Student: The target is the outer membrane chaperone Skp (OmpH) from Flavobacteriia.

Target sequence: MKKLMSIIALGLLLTSCQETQKIAFVDSEKVYEEYQGKIDIEAGITKKQEDFKKKTDSLGMAYQMEAAPMQAKFGKLSQQEQQSNPEILAFSQKWQMVESQIKAQEQSMQAELEKDLKELDTNIEEFITEHAKKNNYSFVLGKNKSAGLIYGNEASDITETIIKELNDAYSSKDDTASTTEESSTETEK

Starting minibinder: SLEAVFRGILDELEEQIKALKRRFPGDPDIAQAEQITENAKAAQELGDLLKQMLFLQIAIGPLQAK

The two are predicted to dock like this:
Amino acid sequence: MKKLMSIIALGLLLTSCQETQKIAFVDSEKVYEEYQGKIDIEAGITKKQEDFKKKTDSLGMAYQMEAAPMQAKFGKLSQQEQQSNPEILAFSQKWQMVESQIKAQEQSMQAELEKDLKELDTNIEEFITEHAKKNNYSFVLGKNKSAGLIYGNEASDITETIIKELNDAYSSKDDTASTTEESSTETEK
Amino acid sequence: SLEAVFRGILDELEEQIKALKRRFPGDPDIAQAEQITENAKAAQELGDLLKQMLFLQIAIGPLQAK
Repeated sequence: MKKLMSIIALGLLLTSCQETQKIAFVDSEKVYEEYQGKIDIEAGITKKQEDFKKKTDSLGMAYQMEAAPMQAKFGKLSQQEQQSNPEILAFSQKWQMVESQIKAQEQSMQAELEKDLKELDTNIEEFITEHAKKNNYSFVLGKNKSAGLIYGNEASDITETIIKELNDAYSSKDDTASTTEESSTETEK
Repeated sequence: SLEAVFRGILDELEEQIKALKRRFPGDPDIAQAEQITENAKAAQELGDLLKQMLFLQIAIGPLQAK
């Protein structure tokens, strides 16, 4: 009785160990490099940075244009008289306000980038999670040295699949929004 | 940044003053422009930088007529 129960208990433990965990690996650095969603965020910020540079260059030129008449107007004042001149002080105050506005704009651009990158990370994580659920993966591991992964076979590497499906879904979201507007316009063609 | 744009303008003005000094060494008006340039480079706040740059542009005007 006790020996038979011990054999049955051991057999039950062995059948519990037969369940196979399906594990995948994802090279997250490659996903970020090749995901069109990230590429578009970076292109958008690059354009905003270029436009911002054009704006600050134009403000530098505007400063010089405003300073030129002041040379003619105040060039005969002593330096002490210039330092206390109300129009010179007002000019300095104006340009200090311009700088404060530009600094606020730069900070707003940085905050937008940080927000977009955080949403990107969330979207990729959610996408990989849903892919893992649909394909019955128990775990998806990062494929890099900092994640502690030294070896994974190619059959368990889903990096290219994830990139393709992420980019297909990204194009479908843009196409759905654009197609709704474009279908209303282009279908009448 | 905007400060970087104005520091770049200051560098250009400094190069003009150096060129004038090579042509007219010992000119006291050029020496004054050099002092204003050093004051602008030492400015800790943008308001002071822009004020010193205005003083420098005022000082350079007569020198460019040389």

Every structure and binding outcome here comes from computation rather than experiment.

Tell me if the binder mutations L50A/Q57M compromise predicted binding. Both sit in helix 3, with no reliable starting contacts.

Tutor: Yes, predicted binding is compromised, so the start remains the parent sequence. Neither version docks convincingly, so contacts cannot explain the decline.

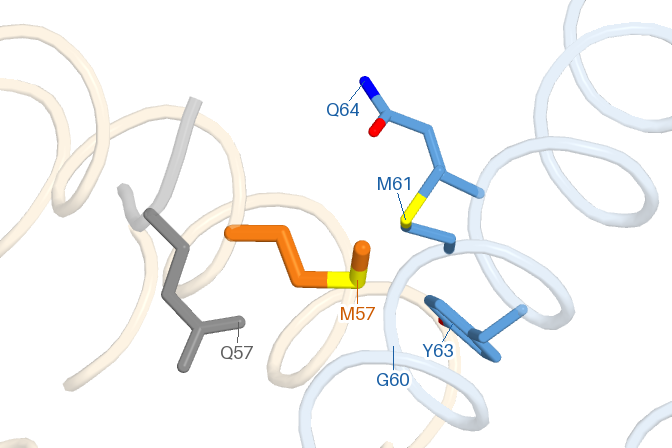
Q57M near target Tyr63 and Gln64, with the old binder overlaid on the new pose (old side chain gray, new orange, target blue). The close-ups each come from a single predicted structure, whose polar contacts are dashed; the discussion ignores those that don't recur across predictions.

Student: Is the target predicted to be bound less tightly after L46V/L50P/Q57I/I58V, again in helix 3?

Tutor: Yes, less tightly in the prediction, and still without a trustworthy pose. Proline can disrupt a helix, but its effect isn't separable here.

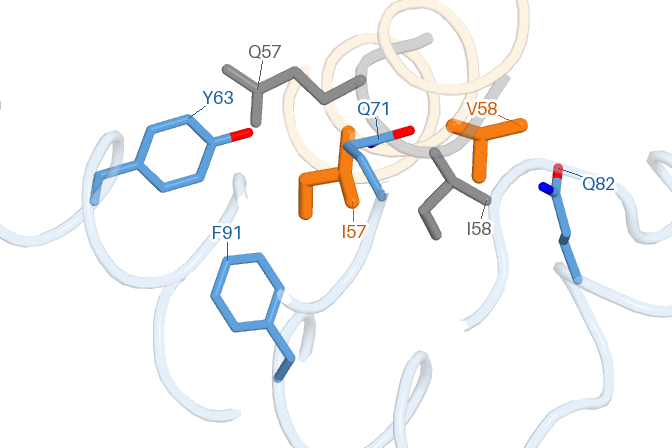
I58V/Q57I near target Tyr63, Gln71, Gln82 and Phe91, with the old binder overlaid on the new pose.

Student: Does E3L/Q32I/L54Y/F55M, spread over all three helices, sacrifice computed binding strength?

Tutor: Yes, predicted strength is sacrificed. The placement stays too uncertain to say why, and the parent sequence stands.

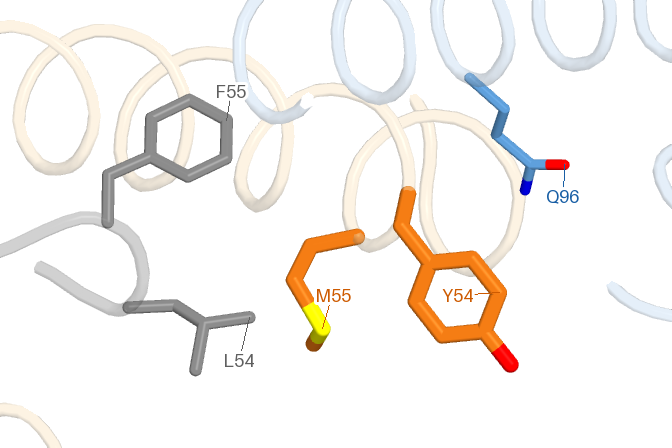
L54Y/F55M near target Gln96, with the old binder overlaid on the new pose.

Student: If D48E/Q57M were made in helix 3, would you expect a stronger or weaker binder?

Tutor: Far stronger, as modelled, and it becomes the parent sequence. A credible pose appears, with binder Met57 lying against target Ala67 and Gln71 and sharing a backbone hydrogen bond with the latter. Binder Glu48 makes no consistent contact. Still, Q57M also featured in the first round, so it cannot take sole credit.

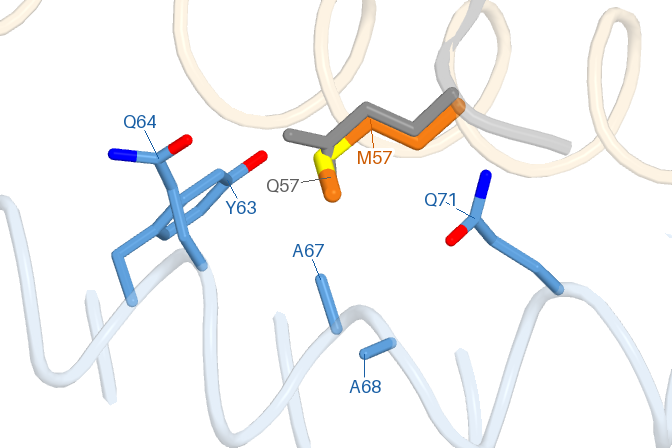
Q57M beside target Ala67 and Gln71.

Student: If the binder carried L2A/L50A/K51R/M57R, would modelled binding get stronger? Besides those Met57 contacts, its Leu2 meets target Thr56, Leu59 and Ile102, its Leu50 meets Tyr63 and Trp95, and its Lys51 grazes Ser92.

Tutor: Yes, predicted binding gets stronger, and all four carry forward. Binder Arg57 adds hydrogen bonds to target Gln64 and Gln71, whose amides suit its donor groups, while binder Arg51 rests against Ile88 and Ser92. The binder's Ala50 keeps leucine's partners, but its Ala2 only brushes Leu59. The arginines may outweigh that loss, though neither is isolated.

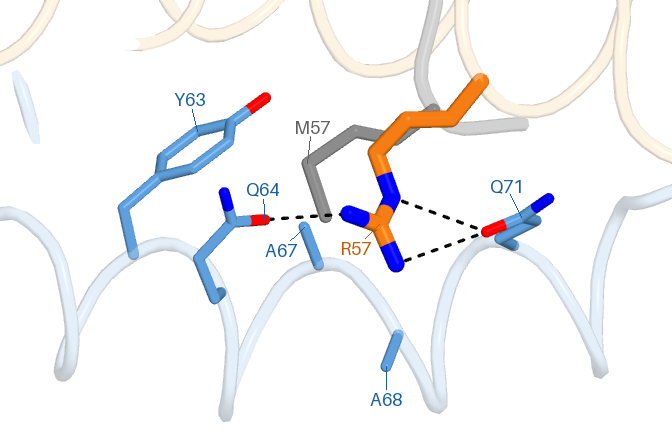
M57R beside target Gln64, Ala67 and Gln71.

Student: Would A2L, reversing that lightly touching alanine in helix 1, be worth keeping?

Tutor: Yes, computed binding improves, giving a new parent sequence. Binder Leu2 regains target Thr56, Leu59 and Ile102, probably covering a largely nonpolar patch that alanine cannot span. The previous round apparently succeeded despite L2A.

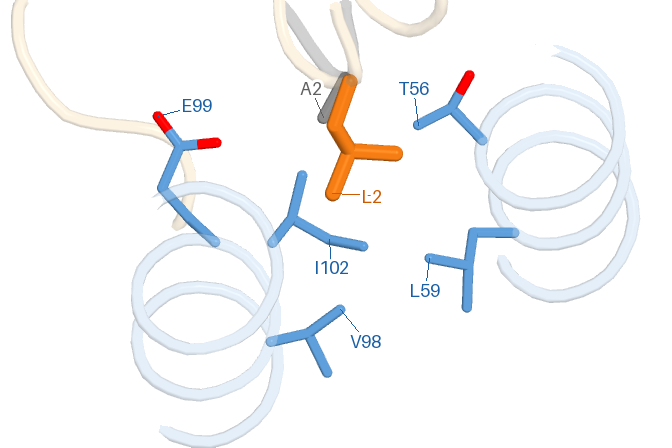
A2L beside target Thr56, Leu59 and Ile102.

Student: Tell me if S1T/A50Y compromises computed binding. Binder Ser1 skims target Thr56, and binder Ala50 nestles against Tyr63 and Trp95.

Tutor: Yes, predicted binding is severely compromised, and no reliable pose remains. Tyrosine may be too bulky beside those aromatic rings, although this round alone cannot clear S1T.

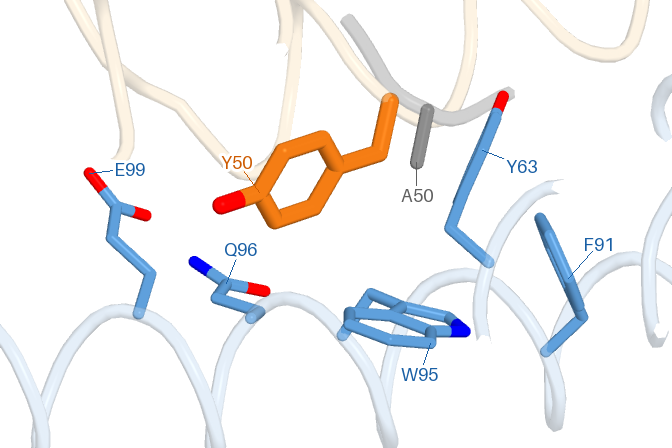
A50Y beside target Tyr63, Phe91 and Trp95.

Student: Is the target expected to be bound less tightly after R51K? Binder Arg51 lies against target Ile88 and Ser92.

Tutor: No, about equally tightly by prediction, and arginine stays. Lysine keeps both contacts, suggesting that either long, flexible side chain serves and that K51R contributed little earlier.

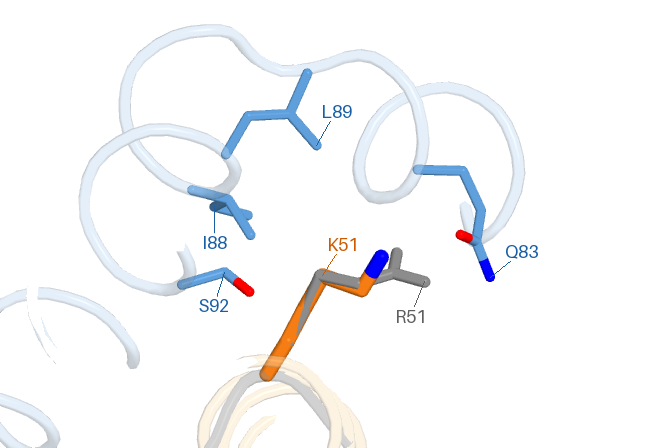
R51K beside target Ile88 and Ser92.

Student: Does I36Q/L54Y/R57L/G61V sacrifice modelled strength? Binder Leu54 sits among target Ala67, Met70, Gln71, Ile88 and Phe91, and binder Arg57 bonds to Gln64 and Gln71. The binder's Ile36 and Gly61 just reach Gln79 and Gln71, respectively.

Tutor: Yes, a great deal of predicted strength is lost. Binder Tyr54 gains a hydrogen bond to the target's Met70 backbone but loses Ala67 and Phe91, and binder Leu57 forfeits arginine's hydrogen bonds. The binder's Val61 presses on Gln71, while its Gln36 stays peripheral. Poorer fit in the hydrophobic pocket and lost polar contacts could both contribute.

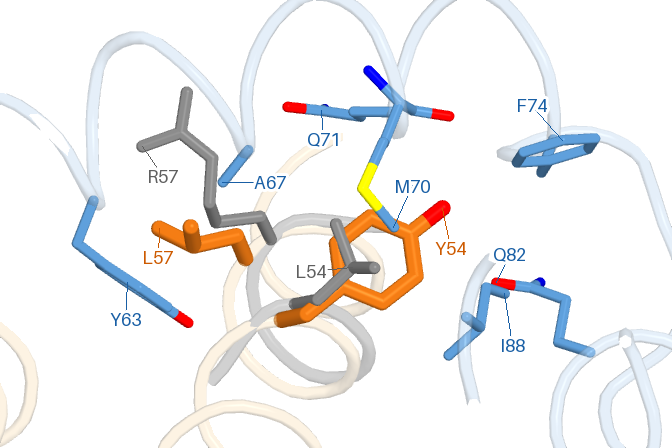
L54Y/R57L among target Ala67, Met70, Gln71 and Ile88.

Student: Would you expect Q32H to make a stronger or weaker binder? This helix 2 glutamine touches and hydrogen-bonds to target Gln79.

Tutor: Neither; the prediction is comparable, so glutamine stays. Histidine preserves both interactions, plausibly because its ring nitrogens can substitute for the amide.

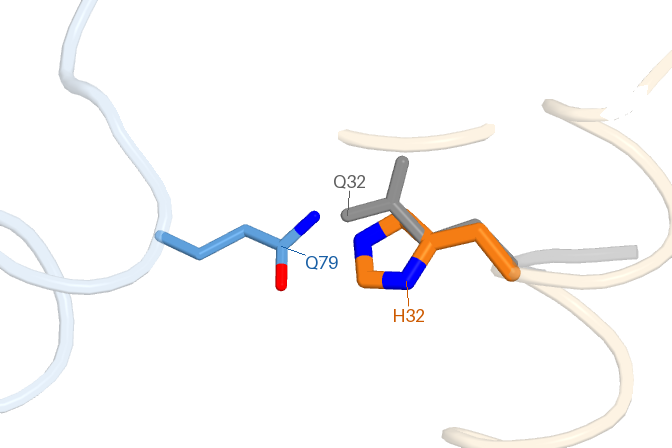
Q32H beside target Gln79.

Student: If the binder carried F6Y/R51Y, would computed binding get stronger? Its Phe6 contacts target Tyr63 and Trp95, and its Arg51 contacts Ile88 and Ser92.

Tutor: No, it is predicted to weaken sharply, and the binder sits differently. Its Tyr6 now meets target Lys38 and Glu42, and its Tyr51 meets Gln49, Glu106, Met109 and Gln110. The original site may accommodate the added hydroxyl or the rigid ring poorly; which one is unclear.

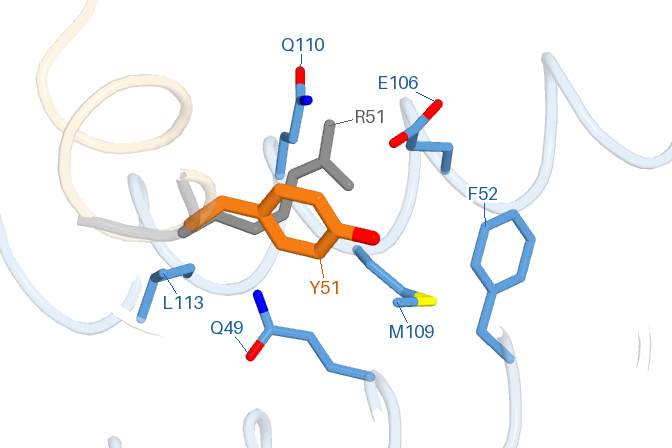
R51Y near target Gln49, Glu106, Met109 and Gln110, with the old binder overlaid on the new pose.

Student: Would I9N/A50W/L54F/I58L be worth keeping? Binder Ile9 touches target Gly60 and Gln64, and binder Ile58 touches Gln71, Phe74, Gly75 and Gln82. The binder's Ala50 and Leu54 occupy the aromatic patch and hydrophobic pocket.

Tutor: No, computed binding declines steeply, leaving no dependable pose. Crowding by tryptophan would echo the A50Y round, but any of these mutations could contribute.

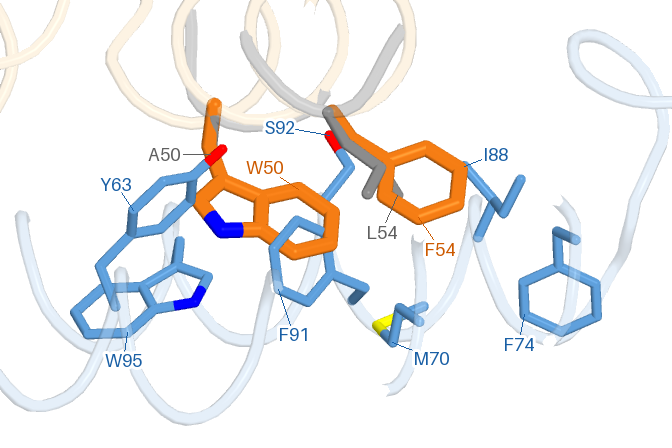
L54F/A50W near target Tyr63, Met70, Phe91 and Trp95, with the variant overlaid on the parent's pose.

Student: Tell me if S1T/R57T compromises modelled binding. Binder Ser1 grazes target Thr56, while binder Arg57 covers Ala67 and Ala68 and bonds to Gln64 and Gln71.

Tutor: No, predicted binding is intact, though the parent sequence stays. Binder Thr57 retains only packing against Gln71, so arginine's hydrogen bonds look dispensable. Binder Thr1 brushes Thr56 and Glu106, and its tolerance here points toward A50Y as the earlier problem.

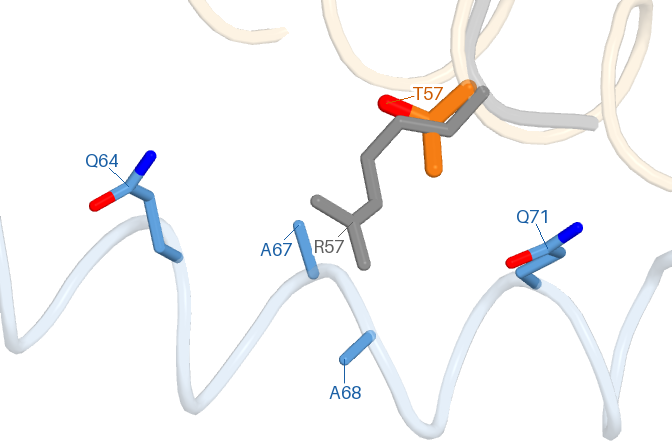
R57T beside target Gln64, Ala67 and Gln71.

Student: Is the target predicted to be bound less tightly after Q32E/R57M/G61N/Q64R? Binder Gln32 and Arg57 bond to the target glutamines as before, binder Gly61 skims Gln71, and the binder's own Gln64 has no stable partner.

Tutor: No, about equally tightly as modelled, and nothing carries forward. Binder Glu32 keeps the Gln79 bond, and binder Met57 lies against Tyr63, Ala67 and Gln71. The binder's Arg64 hardly reaches Gln71, but its Asn61 hydrogen-bonds there, perhaps offsetting the bonds lost with Arg57.

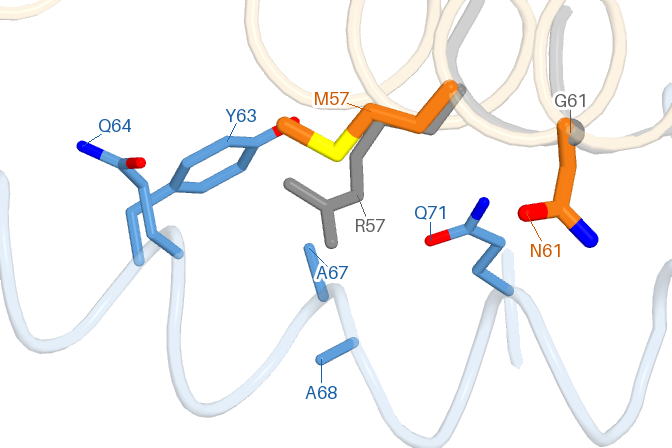
R57M/G61N beside target Tyr63, Ala67 and Gln71.

Student: Does E45N/F55S sacrifice computed strength? Binder Glu45, in a loop, touches target Gln96, and binder Phe55 covers Gln82, Gln83 and Ile88.

Tutor: No, predicted strength is preserved, without displacing the parent sequence. Binder Asn45 still meets Gln96, and binder Ser55 hydrogen-bonds to Gln82. This glutamine-rich surface seems to accept a polar contact in place of a ring.

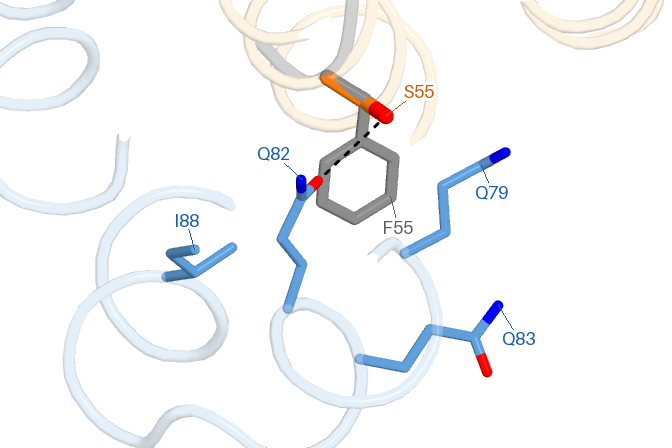
F55S beside target Gln82, Gln83 and Ile88.

Student: Would you expect E45N/R51K/F55I/P62N to give a stronger or weaker binder? Binder Pro62 has no lasting contact, and the others touch the target as described.

Tutor: Neither; computed binding is comparable, and the parent sequence holds. Binder Lys51 keeps its partners, Ile55 retains target Gln82 and Gln83, and Asn62 bonds to the target's Gly75 backbone. Binder Asn45 loosens against Gln96, so small gains and losses may cancel.

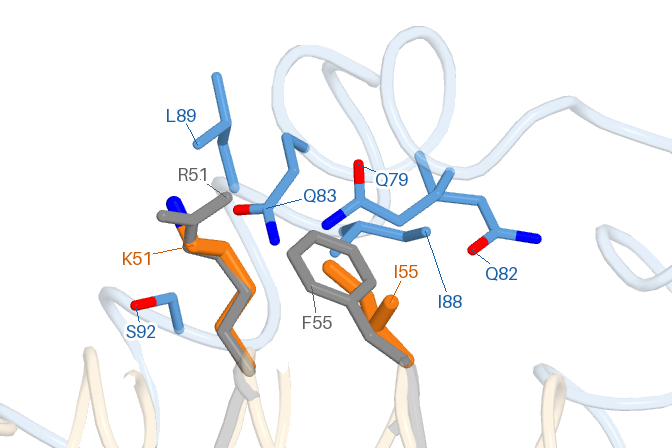
R51K/F55I beside target Gln82, Gln83, Ile88 and Ser92.

Student: If the binder carried L2V/E45Q/A50M/F55I, would predicted binding get stronger? Its Leu2 spans target Thr56, Leu59 and Ile102, and the others face Gln96, the aromatic patch and the Gln82 surface.

Tutor: No, it is expected to weaken greatly. Binder Val2 loses Leu59, and binder Gln45 and Ile55 make only glancing contacts. Binder Met50 still meets Tyr63 and Trp95 but loses the backbone hydrogen bond with Tyr63. Positions 2 and 50 are plausible causes, though leucine was accommodated at 50, so size alone is an incomplete explanation.

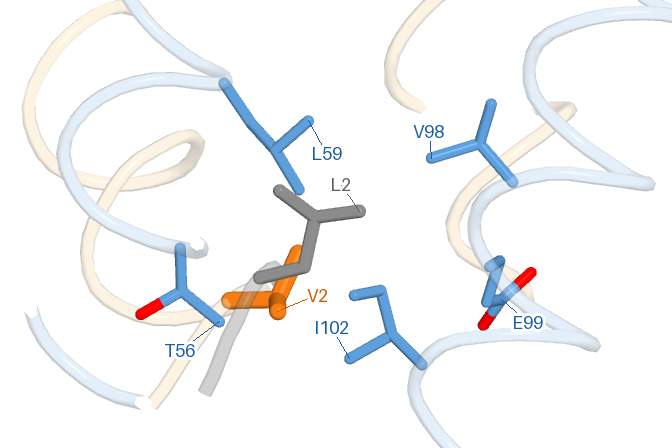
L2V beside target Thr56, Leu59 and Ile102.

Student: Which design ranks best overall?

Tutor: The one carrying D48E/L50A/K51R/Q57R, predicted to bind far better than the start: SLEAVFRGILDELEEQIKALKRRFPGDPDIAQAEQITENAKAAQELGELARQMLFLRIAIGPLQAK

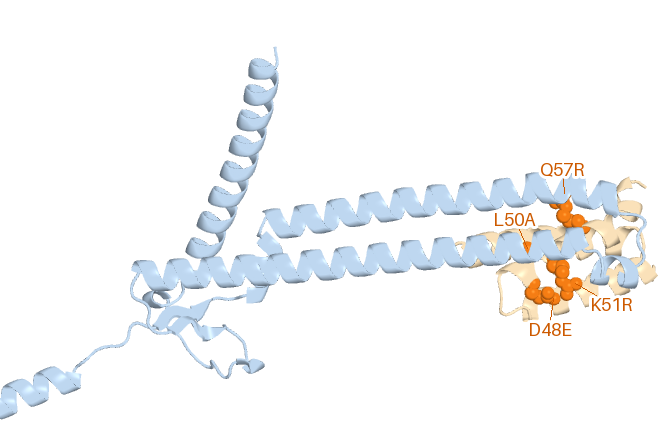
The final complex, with the target pale blue, the binder pale orange and side chains differing from the start as orange spheres.

Student: What does this target want from a binder?

Tutor: The predictions favor closely fitting nonpolar side chains on helices 1 and 3. The clearest case is binder Leu2 against target Thr56, Leu59 and Ile102. Combined mutations also support binder Phe6 and Ala50 against Tyr63 and Trp95, binder Leu54 in the pocket around Met70, Ile88 and Phe91, and binder Ile58 beside Phe74.

Other binder positions are more forgiving: arginine or lysine at 51, arginine, methionine or threonine at 57, a hydrogen-bonding residue at 32, and phenylalanine, isoleucine or serine at 55.

The predictions argue against shortening binder Leu2. Less certainly, since these mutations never appear alone, they disfavor aromatic rings at 50, 51 or 54, methionine at 50 and tyrosine at 6.